Scientist: The target is a putative tail protein from a viral metagenome: MPQAGIEVPDIGARVYHSASQVIPHIATTTLAFNSERWDTDTIHDLVINNSRLTCKTAGKYLISASVEWAPNAVGYRQLVLFLNGGINIAMVNPNANAIATTRITISTVYNLAINDYVEVLAYQTSGGNLNINPAGNWTPEFMIQRIG

The starting antibody Fv, numbered sequentially along each chain, is: VH: DVQLQESGPSLVKPSQTLSLTCSVTGDSVTKNDWSWIRKFPGNRLEYMGYVRKNGTTIYNPSLKSRISITRDTSKNQYYLDLNSVTTEDTATYYCANGLLDYWGQGTLVTVSA VL: DIVLTQSPATLSVTPGNSVSLSCRASQSVDSQLHWYQQKSHESPRLLIKYASTLQSGIPSRFSGSGSGTDFTLSINSVETEDFGMYFCQQNKDGPVTFGGGTKLEIK

Colleague: Every structure and outcome here comes from a computed prediction, with nothing measured in an assay.

Scientist: Does predicted binding rise after light-chain Gln32Asn/Val96Pro?

Colleague: No, it falls. Light-chain Gln32 in CDR-L1 rests against target Ala32 and hydrogen-bonds to target Asn50, while the shorter asparagine holds no lasting contact. In CDR-L3, proline meets target Ile48 as valine does. The amide's lost reach is a plausible cause, though neither mutation is tested alone. The starting design remains the incumbent.

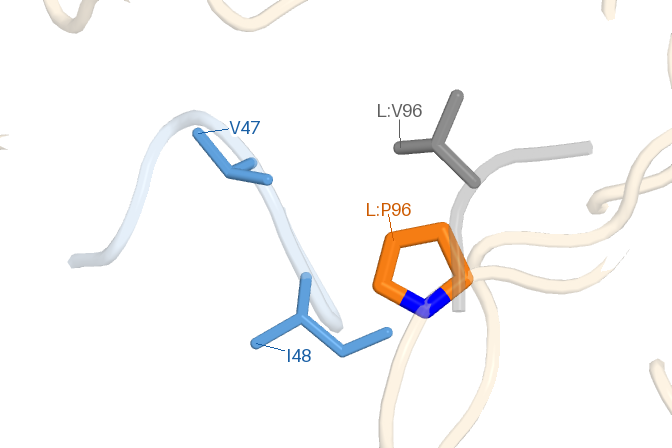
Light-chain Val96Pro, with the old side chain gray, the new one orange, and target Val47 and Ile48 blue. Here and below, any dashes link polar atoms that lie close in one sampled model; the text follows the consensus of the predictions, so the two can differ.

Scientist: Is predicted binding lower or higher after heavy-chain Asn54Tyr with light-chain Tyr50Phe?

Colleague: Neither; it is essentially the same. In CDR-H2, the new tyrosine trades a hydrogen bond to target Thr42 for bonds to Glu36 and Asp39. In CDR-L2, phenylalanine keeps target His17 and Ala19 but, lacking a hydroxyl, loses the bond to Asn34. Gains and losses may cancel, and neither mutation is kept.

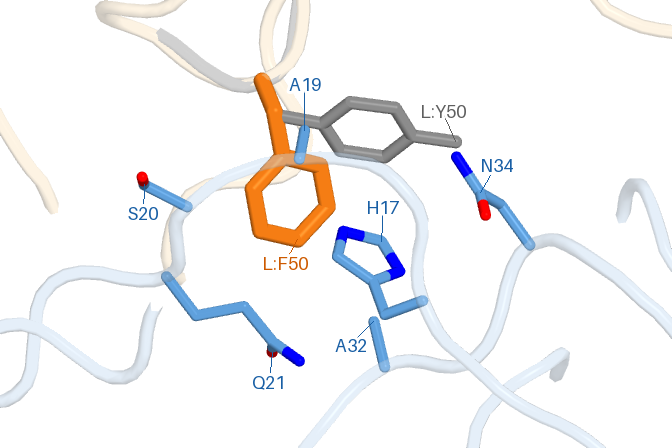
Light-chain Tyr50Phe with target His17, Ala19, Ala32 and Asn34.

Scientist: Is modelled binding preserved in the mutant with heavy-chain Arg52Glu and light-chain Gln32Ser?

Colleague: No, it's reduced. Heavy-chain Arg52 in CDR-H2 hydrogen-bonds to the backbone of target His44 and lies against Asp45. Glutamate loses that bond and puts a negative charge beside the aspartate. The light-chain serine only grazes target Ala32 and gives up the Asn50 bond. Either change could hurt, and the incumbent stands.

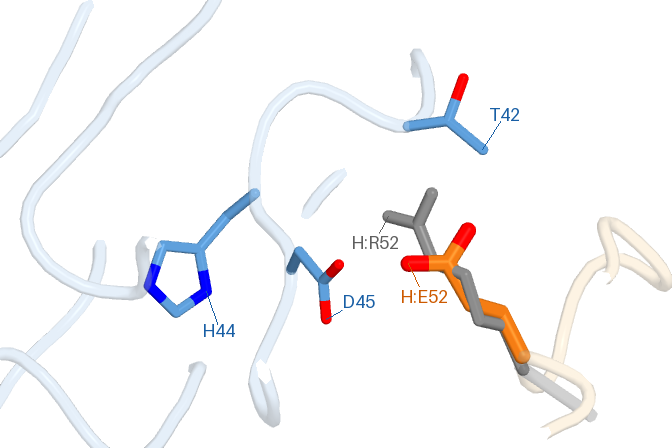
Heavy-chain Arg52Glu with target Thr42, His44 and Asp45.

Scientist: Does heavy-chain Tyr50Gly/Arg52Leu cost us any predicted binding?

Colleague: Yes, a great deal. Heavy-chain Tyr50 in CDR-H2 hydrogen-bonds to target Asp45 and covers Val47 and Ile48. Glycine has no side chain to do that, and leucine cannot replace arginine's hydrogen bond. The mutant cannot be placed reliably on the target, so this reasoning rests on the old contacts. Both mutations are dropped.

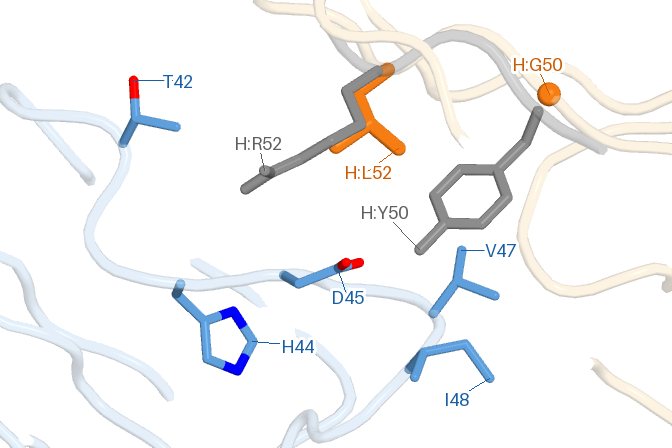
Heavy-chain Tyr50Gly/Arg52Leu laid onto the earlier design's pose, with target His44, Asp45, Val47 and Ile48.

Scientist: Consider heavy-chain Arg52Phe alone. Does it raise, lower or preserve predicted binding?

Colleague: It lowers it sharply, so the arginine stays. Again no trustworthy bound arrangement emerges, but this mutant isolates the position. An aromatic ring presumably cannot stand in for a flexible, positive hydrogen-bond donor beside target His44 and Asp45.

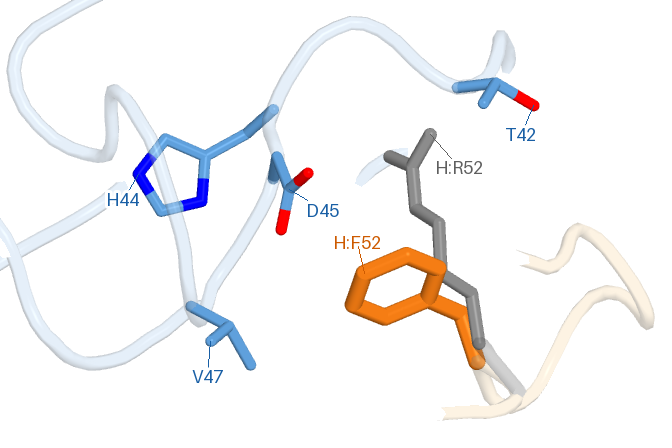
Heavy-chain Arg52Phe laid onto the earlier design's pose, with target Thr42, His44, Asp45 and Val47.

Scientist: Does computed binding rise after heavy-chain Arg52Ala/Lys53Asn?

Colleague: No, it falls steeply, and the incumbent stays. Besides the arginine, this removes neighbouring heavy-chain Lys53, which forms a salt bridge with target Glu36. The mutant's placement is uncertain, but stripping positive charges from a loop facing acidic residues is probably unfavorable. The lysine's share cannot be separated out.

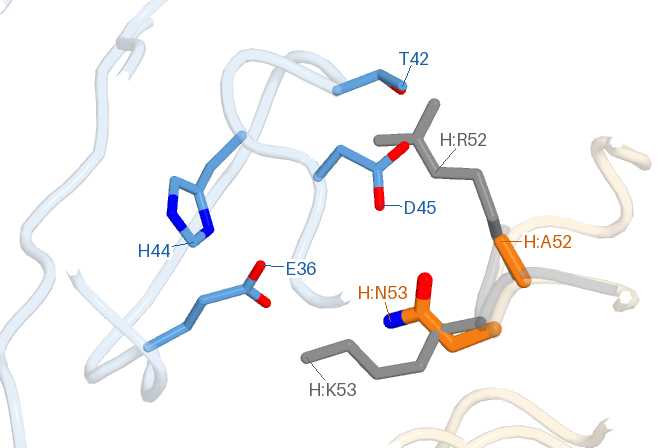
Heavy-chain Arg52Ala/Lys53Asn laid onto the earlier design's pose, with target Glu36, His44 and Asp45.

Scientist: Is predicted binding lower or higher after light-chain Asp30Gln/Lys49Asn?

Colleague: Higher, and this mutant becomes the incumbent. Light-chain Asp30 in CDR-L1 hardly reaches target Thr30, whereas the longer, neutral glutamine settles against it. Light-chain position 49, in the framework, has no persistent target contact with either residue. The added packing may explain the gain, but an indirect framework effect remains possible.

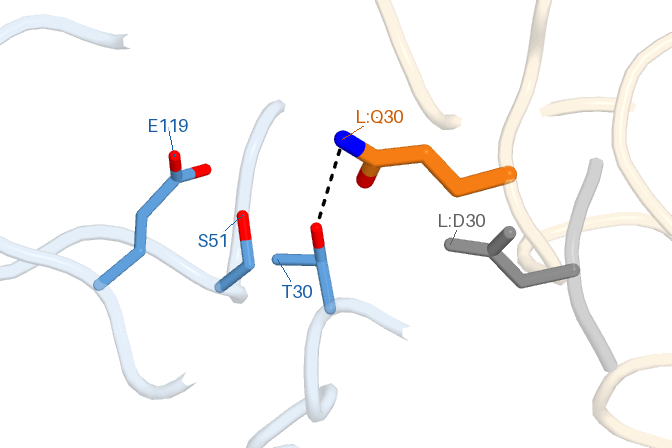
Light-chain Asp30Gln with target Thr30, Ser51 and Glu119.

Scientist: Is modelled binding preserved in the light-chain Ser52Met mutant?

Colleague: Preserved and improved. Serine at this CDR-L2 position touches target Val22, and methionine reaches both Val22 and Pro24. A long, nonpolar side chain likely suits this small hydrophobic patch. The methionine is carried forward.

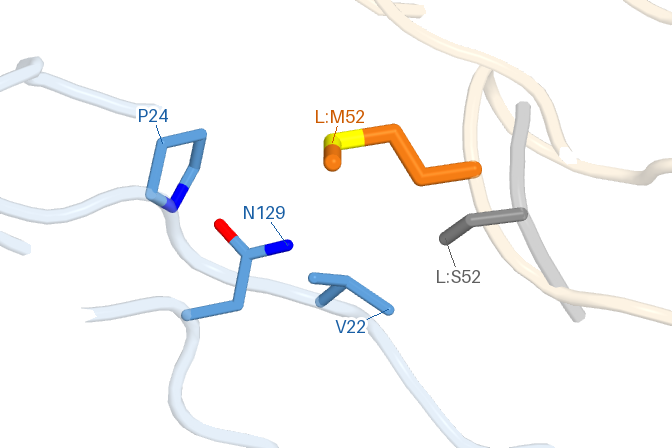
Light-chain Ser52Met with target Val22, Pro24 and Asn129.

Scientist: Does heavy-chain Asn54Met/Gly98Tyr cost us anything in predicted binding?

Colleague: Yes, it weakens, and neither mutation is kept. Methionine gives up a faint contact with target Thr42. In CDR-H3, where glycine only skims target Val47, tyrosine lies against Leu46 and Val47 and bonds to the Asn34 backbone. Meanwhile heavy-chain Asp33 loses target Val47. Crowding is possible, but the contacts do not clearly explain the decline.

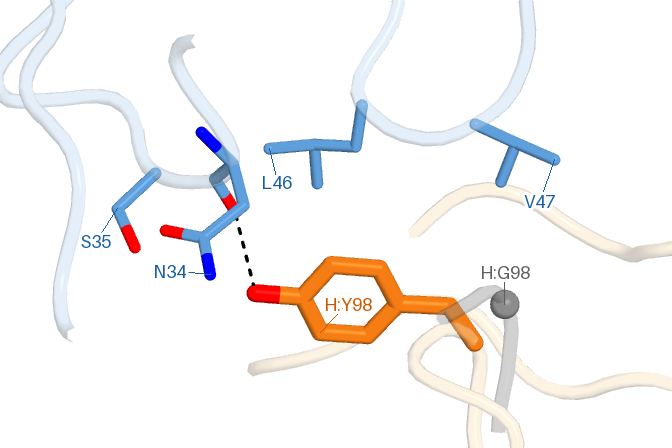
Heavy-chain Gly98Tyr with target Asn34, Ser35, Leu46 and Val47.

Scientist: Consider heavy-chain Asp33Leu. Does it raise, lower or preserve computed binding?

Colleague: It lowers it, so the incumbent holds. Heavy-chain Asp33 in CDR-H1 contacts target Leu46 and Val47 and sits near the similarly charged Asp45. Leucine removes that charge but keeps only Leu46. Although heavy-chain Leu99 picks up target Val47, heavy-chain Lys53 loses its salt bridge to target Glu36. These losses seem to outweigh any relief from repulsion.

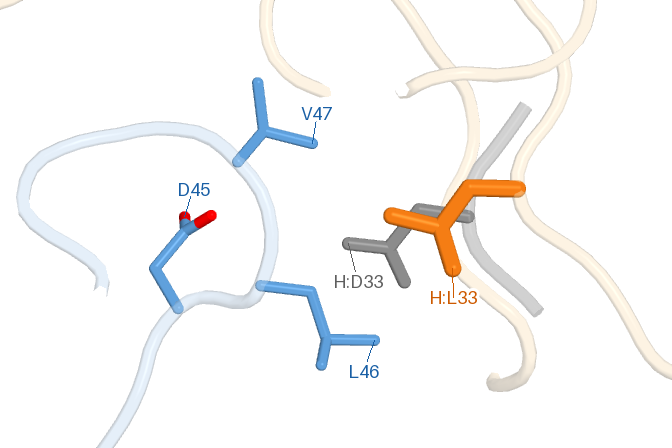
Heavy-chain Asp33Leu with target Asp45, Leu46 and Val47.

Scientist: Does predicted binding rise after light-chain Asp93Glu?

Colleague: No, it stays flat. This CDR-L3 aspartate just brushes target Ile48 and Asn49, and glutamate brushes only Ile48. Keeping the same charge at such a peripheral position probably changes little. The aspartate remains.

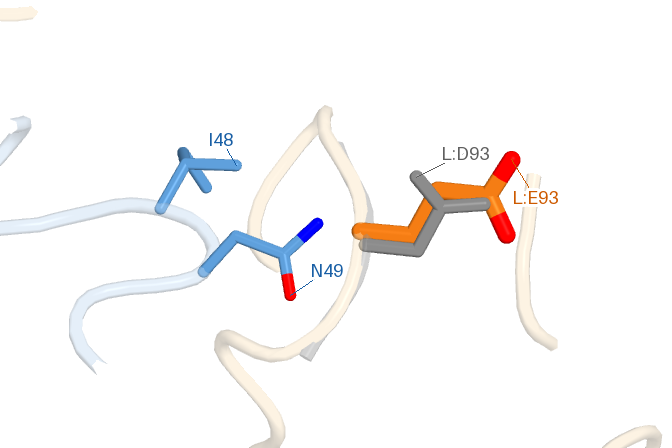
Light-chain Asp93Glu with target Ile48 and Asn49.

Scientist: Is modelled binding lower or higher after light-chain Met52Ser/Gly94Phe?

Colleague: Much lower. Reverting to serine loses target Pro24 and most contact with Val22. In CDR-L3, phenylalanine presses on target Ile48, which glycine scarcely meets, while light-chain Gln32 loses its bond to target Asn50. Undoing the methionine likely contributes, and the bulky ring may disturb neighbouring loops. The incumbent is unchanged.

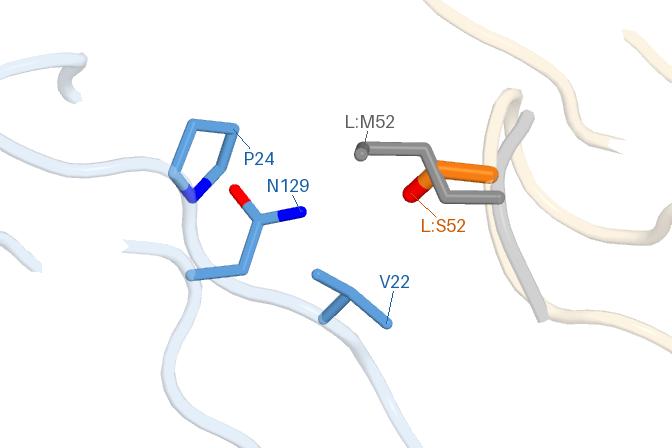
Light-chain Met52Ser with target Val22, Pro24 and Asn129.

Scientist: Is predicted binding preserved in the light-chain Thr53Ser mutant?

Colleague: Yes, essentially preserved. Either residue at this CDR-L2 position hydrogen-bonds to the backbone of target Ser20. Serine loses threonine's packing there, which suggests that the hydroxyl matters more than the methyl group. The incumbent keeps threonine.

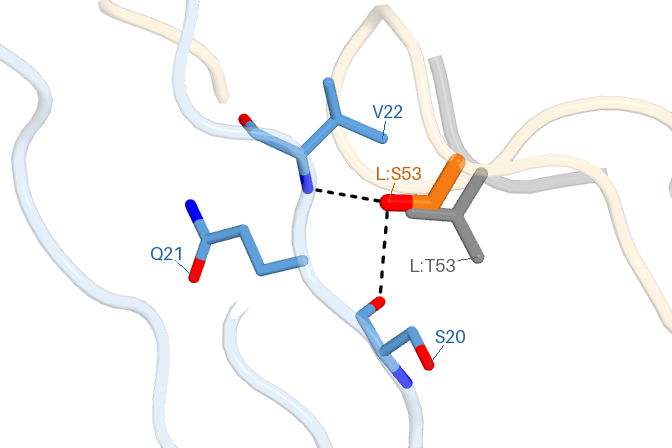
Light-chain Thr53Ser with target Ser20, Gln21 and Val22.

Scientist: Does heavy-chain Asp33Tyr with light-chain Tyr50Val cost us any predicted binding?

Colleague: No, it gains, and both mutations enter the incumbent. Heavy-chain Tyr33 removes the negative charge near target Asp45, spreads across Glu36, Asp45, Leu46 and Val47, and hydrogen-bonds to Glu36 and the His44 backbone. Unlike leucine, it combines a broad ring with a polar tip.

Light-chain Tyr50 by now contacts target His17 and Ala32 and bonds to Asn50, whereas valine touches Gln21 and Ala32 without that bond. The heavy-chain contacts offer a plausible explanation, but neither mutation is isolated.

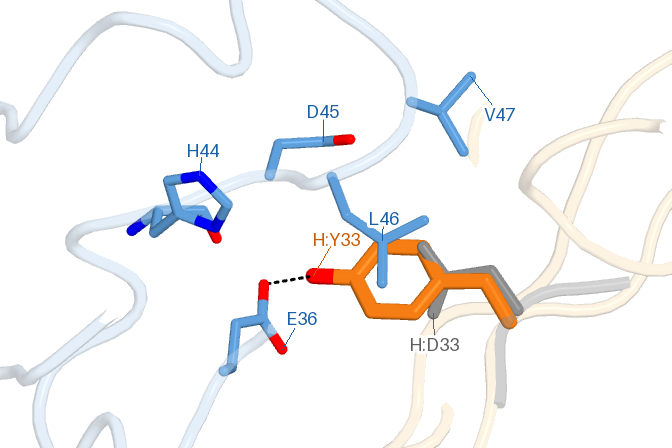
Heavy-chain Asp33Tyr with target Glu36, His44, Asp45, Leu46 and Val47.

Scientist: Consider heavy-chain Gly98Leu/Leu99Phe. Does it raise, lower or preserve computed binding?

Colleague: It lowers it greatly. In CDR-H3, the new leucine meets target Val47, while phenylalanine keeps Asn34 but loses Leu46. Heavy-chain Tyr33 loses target Val47, and light-chain Gln30 and Val50 lose target Thr30 and Gln21 respectively, although light-chain Thr53 gains a bond to the target's Val22 backbone. Such scattered changes suggest that the extra bulk shifts the whole fit. Neither mutation is kept.

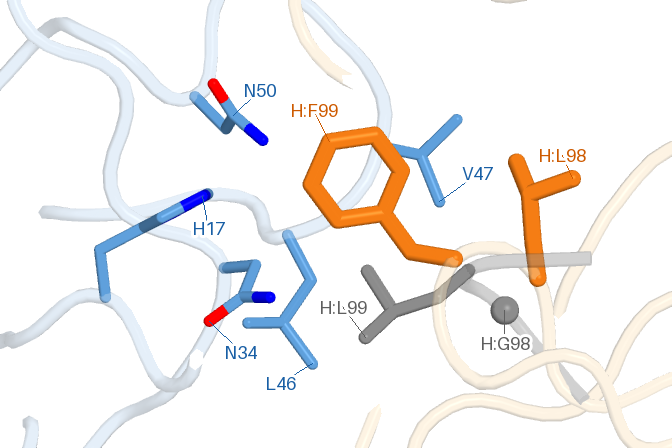
Heavy-chain Gly98Leu/Leu99Phe with target Asn34, Leu46 and Val47.

Scientist: Does predicted binding rise after light-chain Asp93Arg?

Colleague: No, it stays about level, so the incumbent remains. Arginine only grazes target Ile48. Light-chain Lys92 gains contact with target Asn49 and a salt bridge to Glu119, while light-chain Gln30 loses target Thr30. These changes may offset each other.

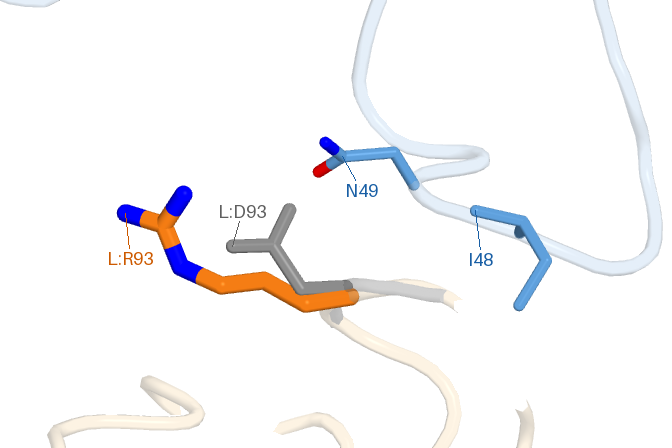
Light-chain Asp93Arg with target Ile48 and Asn49.

Scientist: Which design is best overall?

Colleague: The one carrying heavy-chain Asp33Tyr and light-chain Asp30Gln/Lys49Asn/Tyr50Val/Ser52Met. Its interface is modelled with confidence, and it is predicted to bind far better than the start: VH: DVQLQESGPSLVKPSQTLSLTCSVTGDSVTKNYWSWIRKFPGNRLEYMGYVRKNGTTIYNPSLKSRISITRDTSKNQYYLDLNSVTTEDTATYYCANGLLDYWGQGTLVTVSA VL: DIVLTQSPATLSVTPGNSVSLSCRASQSVQSQLHWYQQKSHESPRLLINVAMTLQSGIPSRFSGSGSGTDFTLSINSVETEDFGMYFCQQNKDGPVTFGGGTKLEIK

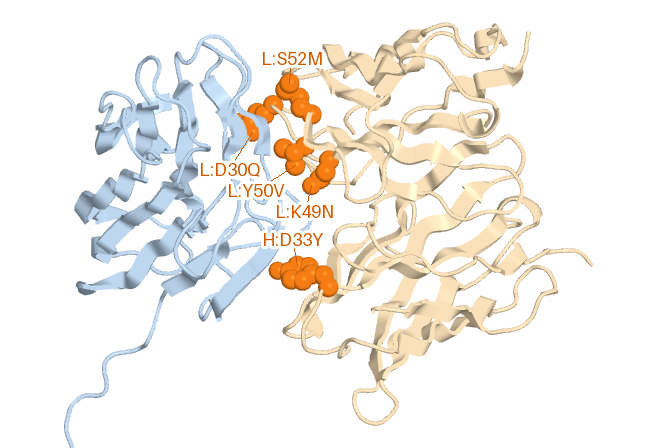
The final complex, with the target pale blue, the binder pale orange and side chains that differ from the start as orange spheres.

Scientist: What does this target want from a binder?

Colleague: The predictions favor positive charges and tyrosines around target Glu36 and the stretch from His44 to Ile48. In the final model, heavy-chain Arg52 and Lys53 form salt bridges with target Asp45 and Glu36 respectively, while heavy-chain Tyr33 and Tyr50 combine hydrogen bonds with packing. Heavy-chain Leu99 and light-chain Val96 give nonpolar cover to target Leu46 and Ile48.

Elsewhere they favor light-chain Met52 against target Val22, a hydroxyl at light-chain position 53 for the target's Ser20 backbone, and light-chain Gln30 and Gln32 reaching target Thr30 and Asn50. Light-chain Asn91 and Lys92 add hydrogen bonds to the target's Val47 backbone and Asn49, while light-chain position 93 tolerates either charge.

They argue against replacing heavy-chain Arg52 or putting leucine at heavy-chain position 33. On the less certain evidence of paired mutations, they also disfavor shortening light-chain Gln32 and adding bulk at heavy-chain Gly98 or light-chain Gly94.